Student: The target is Nitrincola tRNA 5-methylaminomethyl-2-thiouridine synthase TusB: MSRSLHTLNTPPSDTDTLSHCLMALSEGDELLLIEDAVYFTLPAHRHKLPSGVPIHALAVDLQARGLTNATDISIISDPEFVNLTLHCNRVVSWF

The starting antibody Fv, numbered sequentially along each chain, is: VH: EVKLVESGGDLVKPGGSLKLSCAASGFTFSRYDMSWVRQTPDKRLEWVATINHDGSEKYYPDSVKGRFTISRDNAKNTLYLQIDSLKSEDTAIYFCARIGALGSLAYWGQGTSVTVSS VL: DIVMTQSPATLSVTPGDRVSLSCRASQTVDGYLHWYQQKSHESPRLLIKFASILESGIPSRFSGSGSGSDFTLSINSVEPEDVGVYYCQNSDTYPFTFGGGTKLEIK

This is the structural model for those sequences.
Amino acid sequence: MSRSLHTLNTPPSDTDTLSHCLMALSEGDELLLIEDAVYFTLPAHRHKLPSGVPIHALAVDLQARGLTNATDISIISDPEFVNLTLHCNRVVSWF
Amino acid sequence: EVKLVESGGDLVKPGGSLKLSCAASGFTFSRYDMSWVRQTPDKRLEWVATINHDGSEKYYPDSVKGRFTISRDNAKNTLYLQIDSLKSEDTAIYFCARIGALGSLAYWGQGTSVTVSS
Amino acid sequence: DIVMTQSPATLSVTPGDRVSLSCRASQTVDGYLHWYQQKSHESPRLLIKFASILESGIPSRFSGSGSGSDFTLSINSVEPEDVGVYYCQNSDTYPFTFGGGTKLEIK
């Protein structure tokens, strides 16, 4: 089956981009938080992410923003990001 | 088919305790955030607890904080609610619910009845 | 806490009528508002998520609109099976709160 990696790079204040991303998710897809989207890992915003979908956050973007406490989110390195894209049939970017 | 079955509701006296259970099947339980919502006799709905998929975060309204404890056992596909220091206002039907997108409650169990009476 | 106010408390209609149910939040919830239907002796059922997105399996006669703090659930042509209580729910911030419900009855 086809598997898409969805990357989200907009902050929690951009509710339209989030909504469109979530409506496009299909079974087997995965979500990667990059840039300002890593702010979704904060307790005030975590409930806005989907459940039932593997969710990753890019380590360099978390570190750049001082965010180190995302215990229920998979934190991935740049090499792991590359590997994740190789496992997926396509990458869909949401900005 | 998603299925949620609550149990453990009973008649209890004020100050007592109960532990409610919710058996989950038809989905990968360990990937989903879960909630408890209660319905009082006047038909009002009240959210009472949320737990994230690995159990690392738990949330409660002030009305039950300190008395209610949500927990999960992902190996047993079971959600729990420990209810302590029961008050008459805790009389309700307690529903287990699976959290979907955007904090919505997409699937609900049938509920289990808790009655607090002297 | 965000107070969710629903009106009217009870709505009596004839099959085929178009109806609208109101939900007002005490502060903006940015579309993080969901609608549920509860039929007699059943658990609630999700109808509409994020103000306007119809849940899978829900008949197209149901629709949601609104944003910010004022929201409407519409039923284009009421059917007898639509009898029940309708609740709105905030999921913008904790605590998640529900409206008091609107009871829909058939004359």

Tutor: Every structure and effect on binding here is a computational prediction rather than a measurement.

Student: VH G103 in CDR-H3 grazes target H47, and VL I53 in CDR-L2 rests on target M23. Are VH G103S and VL I53M favourable together?

Tutor: Yes, they are predicted to be, and this variant becomes the reference. Serine hydrogen-bonds to the H47 backbone, and flexible methionine reaches target S19 as well as M23. Either gain may offset the losses, which include VH D33's salt bridge to target R46.

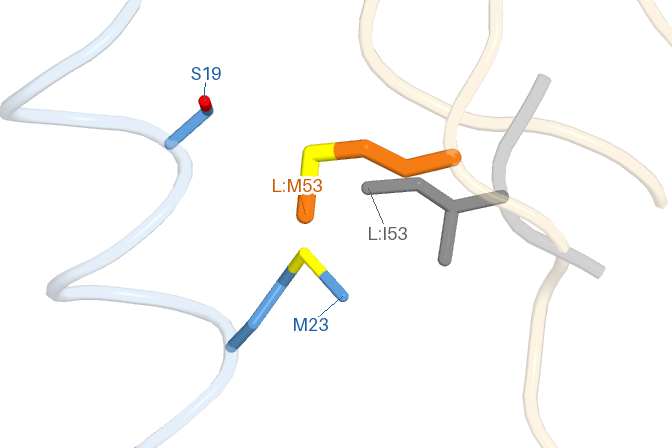
VL I53M beside S19 and M23, with the old side chain gray, the new orange and target residues blue. Each close-up shows one of several predicted models, with close polar atoms joined by dashes; only those that persist from model to model count as bonds in the text.

Student: VH D33 lies against target S51, bonding to it through its backbone, while VL T93 skims target H47. Do VH D33Y and VL T93H damage the interface?

Tutor: Yes, predicted binding suffers badly, and no reliable pose emerges. Either ring might crowd its site.

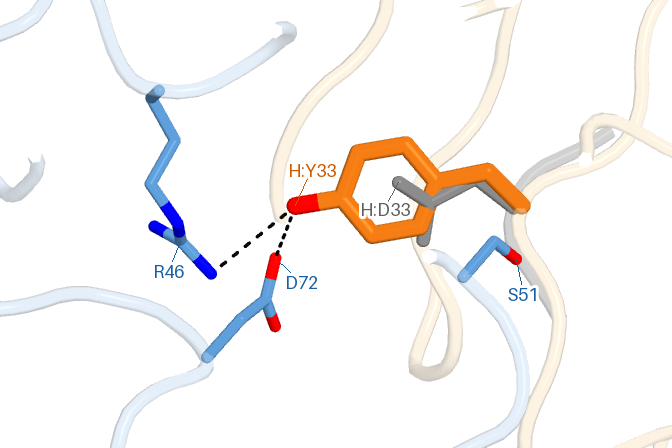
VH D33Y near target R46, S51 and D72.

Student: VH S103 bonds to target H47's backbone, and VL Y32 leans on target K48. Is a variant with VH S103L and VL Y32R tighter or looser?

Tutor: Much looser in the model, with its placement uncertain. Leucine lacks serine's hydroxyl, and arginine could repel K48.

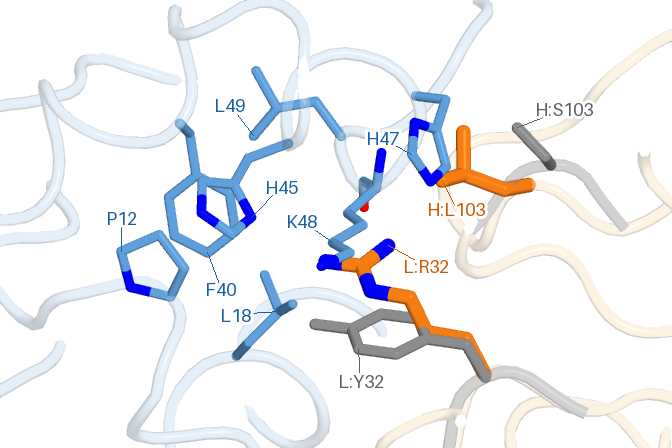
VL Y32R and VH S103L overlaid on the reference pose, near target H47 and K48.

Student: VH R31 touches target G52 and P54, with a backbone bond to G52. Does VH R31G, paired with VL Y32R beside K48, compromise recognition?

Tutor: Yes, predicted recognition falls sharply, leaving no trustworthy pose. Glycine gives up side-chain packing, though VL Y32R, shared with the previous variant, may be responsible.

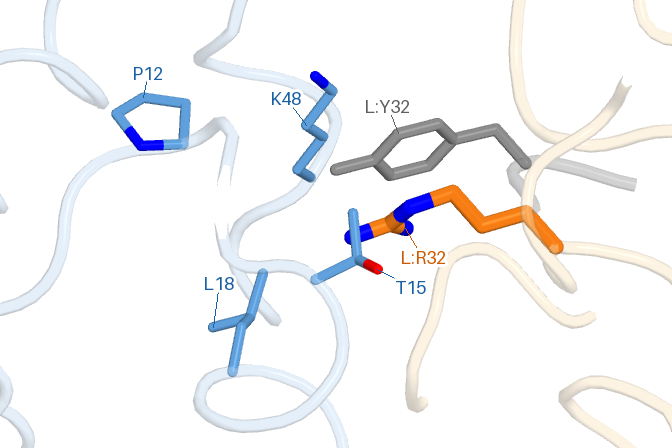
VL Y32R among target P12, T15, L18 and K48.

Student: VH Y32 covers target S51 and G52, and VL Y32 meets target K48. What would you expect from VH Y32I with VL Y32V?

Tutor: Expect far weaker binding; the model finds no convincing arrangement. Short, branched side chains probably cannot replace a broad ring in at least one of these sites.

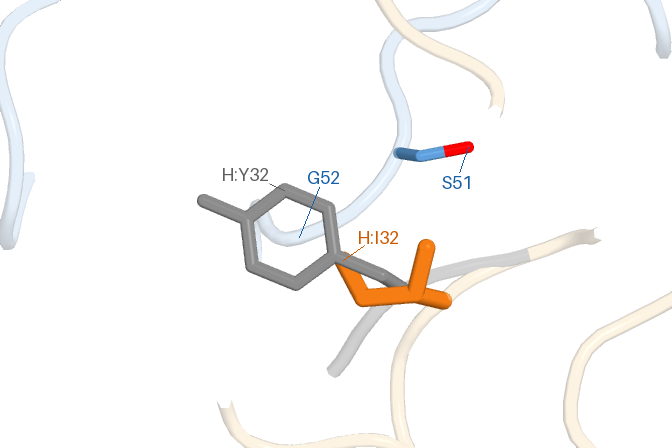
VH Y32I beside target S51 and G52.

Student: VL F96 in CDR-L3 sits against target H47. Does VL F96S hurt binding when paired with VH R31Y, beside target G52 and P54?

Tutor: Yes, predicted binding drops steeply and the pose is unresolved. Losing the ring against histidine is a plausible cause, but the tyrosine may contribute.

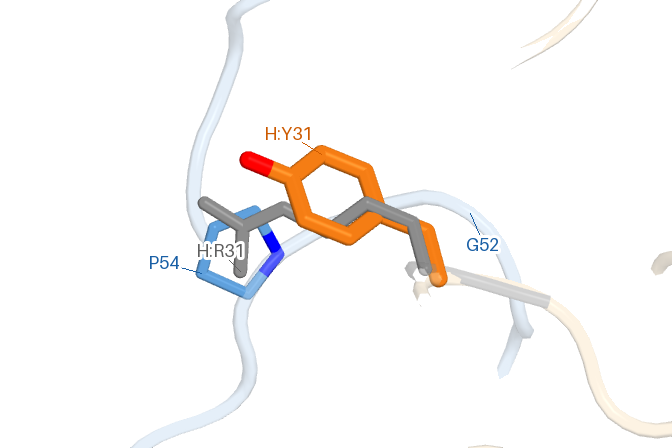
VH R31Y beside target G52 and P54.

Student: VH S56 brushes target D72. Is VH S56Y favourable alongside VL F96G, at the H47 contact?

Tutor: No, the prediction is strongly unfavourable, without a dependable pose. Glycine also removes the VL F96 ring, while tyrosine adds bulk that may not fit.

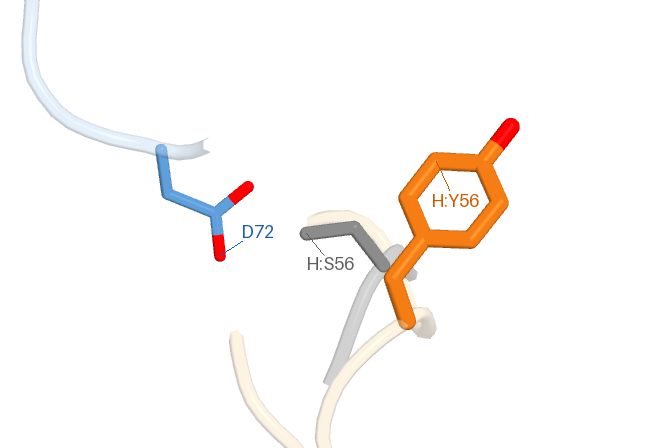
VH S56Y near target D72.

Student: VH E57 just reaches target T71. Would VH E57P damage the interface together with VH R31V, next to target G52 and P54?

Tutor: Yes, binding is predicted to suffer greatly, and the pose is again unclear. Proline could distort CDR-H2, or valine could pack less well than arginine's long side chain.

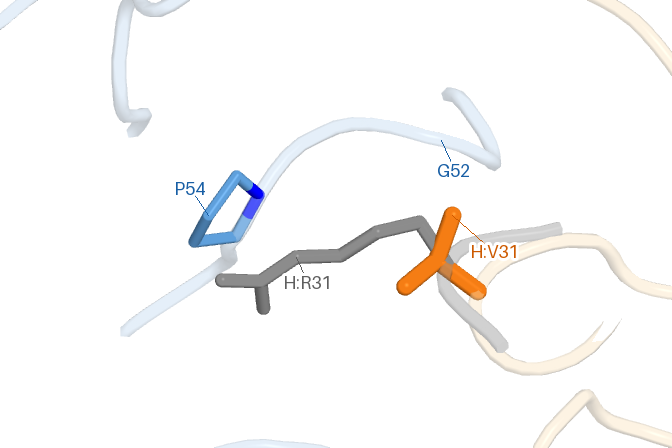
VH R31V beside target G52 and P54.

Student: VH D54 grazes target D72, and VL G31 has no consistent contact. Do VH D54N and VL G31L give a tighter or looser variant?

Tutor: Tighter, by prediction, so both carry forward. Asparagine lightly touches target T71 and D72, leucine brushes target T15 and D16, and VH N52 regains packing against D72. Removing a negative charge beside D72 may help, as may leucine's added surface.

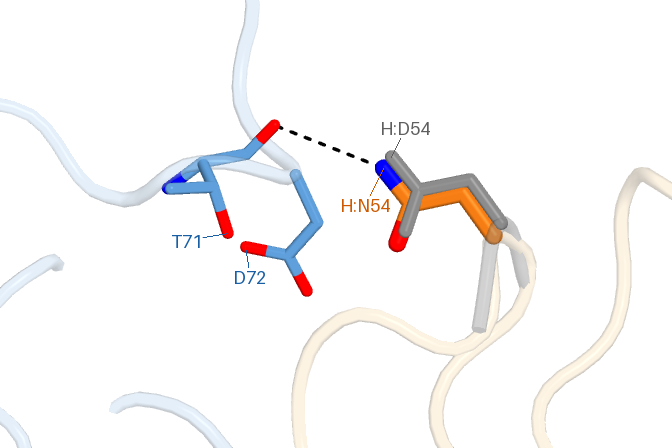
VH D54N beside target T71 and D72.

Student: VH G100 skims target S51, and VL S91's backbone bonds to target H47. Do VH G100A and VL S91D compromise recognition?

Tutor: Yes, modelled recognition declines. Both contacts persist, so they do not explain the loss.

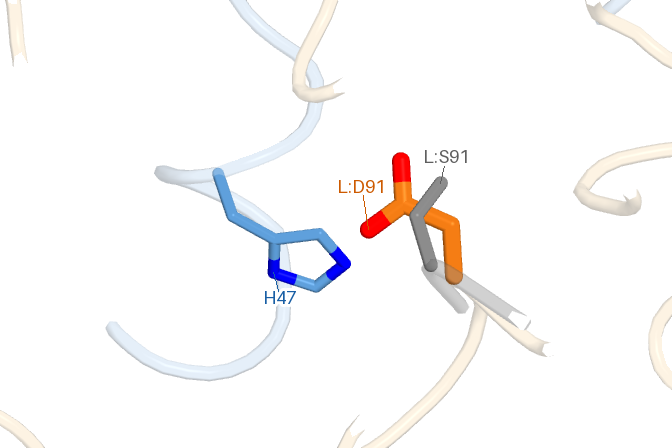
VL S91D beside target H47.

Student: VH N54 lightly touches target T71 and D72, while VH I99's backbone bonds to target S51. What should I expect from VH N54S with VH I99L?

Tutor: Expect roughly unchanged binding, so the reference stays. Serine bonds to D72 and leucine keeps the backbone bond, but VH D33 and VH N52 lose packing. Gains and losses may cancel.

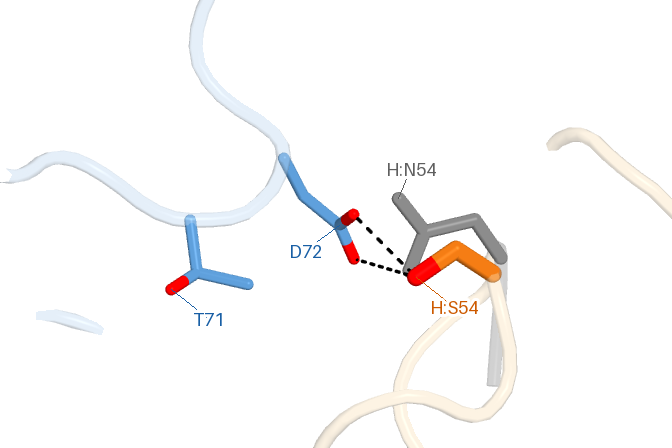
VH N54S beside target T71 and D72.

Student: VH L102 in CDR-H3 presses against target L22. Does VH L102A hurt binding?

Tutor: No, it helps predicted binding greatly, and this is the new reference. Alanine lightly touches target L22, H47, K48 and L49, while neighbouring VH A101 takes over packing on L22. The smaller side chain probably lets the loop settle closer.

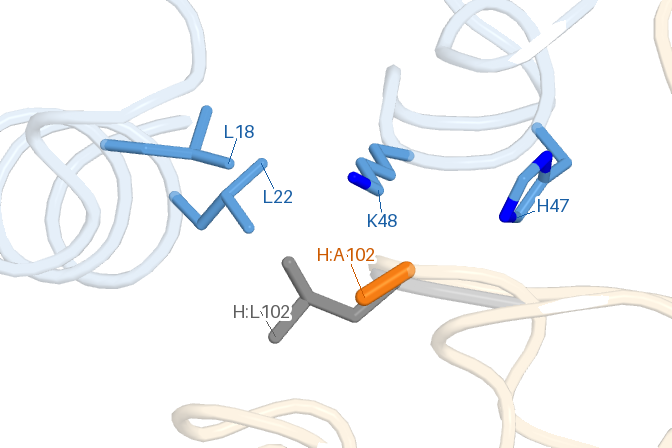
VH L102A among target L18, L22, H47 and K48.

Student: VH I99 now packs against target S51 besides bonding to it, and VH G100 brushes target P50 and S51. Are VH I99T and VH G100T favourable?

Tutor: No, they are predicted to be unfavourable. Position 99 keeps its backbone bond but loses its packing, and VH T100 grazes target L49 and S51. VL gains contacts, but VH H53 and VH N54 lose bonds to the target's D72 and T71 backbone, suggesting the binder shifts.

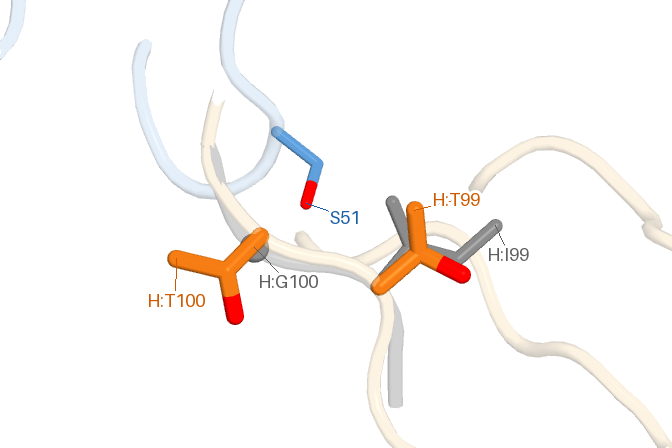
VH I99T and VH G100T beside target S51.

Student: VH E57 now hydrogen-bonds to target T71, and VH A101 meets target L22. Do VH E57L and VH A101W damage the interface?

Tutor: No, predicted binding holds about level, and neither is kept. Tryptophan spreads over target L22, L25 and P50, but VH L57 and VH N54 make no bonds to T71. Extra hydrophobic contact may balance the lost polar ones.

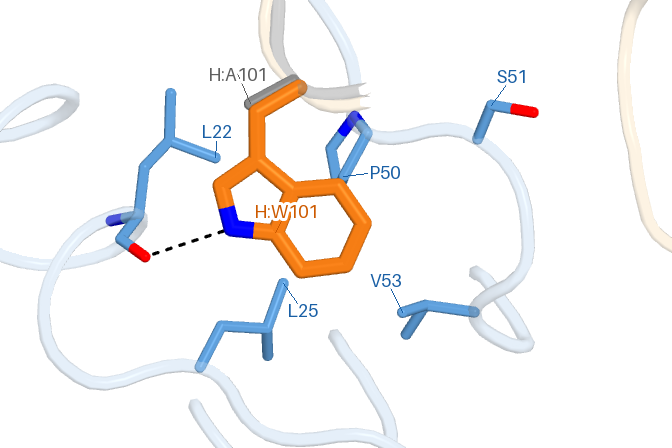
VH A101W among target L22, L25, P50, S51 and V53.

Student: VL L31 rests on target T15, and VL F96 on target H47. Do VL L31N and VL F96N bind tighter or looser?

Tutor: Far looser, in the prediction. VL N31 bonds to T15, but VL N96 has no lasting contact. The missing ring is the likelier cause, since every variant lacking it fares poorly, though none isolates it.

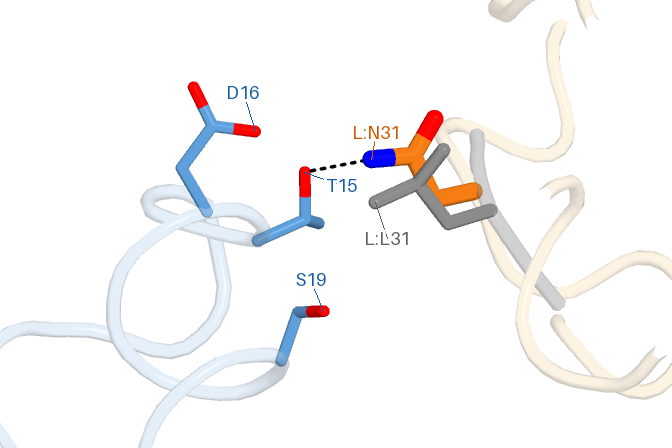
VL L31N near target T15, D16 and S19.

Student: Which design is best overall?

Tutor: The one with VH D54N, L102A and G103S, plus VL G31L and I53M. Its modelled interface is confident, and its predicted binding far exceeds the start's: VH: EVKLVESGGDLVKPGGSLKLSCAASGFTFSRYDMSWVRQTPDKRLEWVATINHNGSEKYYPDSVKGRFTISRDNAKNTLYLQIDSLKSEDTAIYFCARIGAASSLAYWGQGTSVTVSS VL: DIVMTQSPATLSVTPGDRVSLSCRASQTVDLYLHWYQQKSHESPRLLIKFASMLESGIPSRFSGSGSGSDFTLSINSVEPEDVGVYYCQNSDTYPFTFGGGTKLEIK

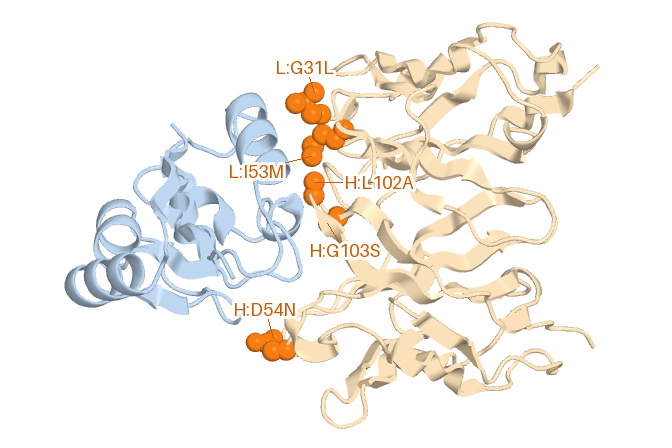
The final complex, target pale blue and binder pale orange, with changed side chains as orange spheres.

Student: What does this target want from a binder?

Tutor: The predictions favour a small residue at VH 102, the only change tested alone, with VH 101 covering the target's helical L22. Around target H47, they favour serine at VH 103, an aromatic ring at VL 96 and backbone bonds from VL S91 and VL D92, which also forms a salt bridge with target K48. VL L31, Y32, F50 and M53 supply packing along the helix from target T15 to M23.

Against the target's loops, they favour keeping VH R31, Y32, D33 and I99 at S51 and G52, and polar CDR-H2 side chains at T71 and D72, with neutral asparagine or serine at VH 54.

They argue against replacing VL Y32 or VL F96 with non-aromatic residues, replacing VH R31, or enlarging VH G100, although each of those lessons rests on paired changes.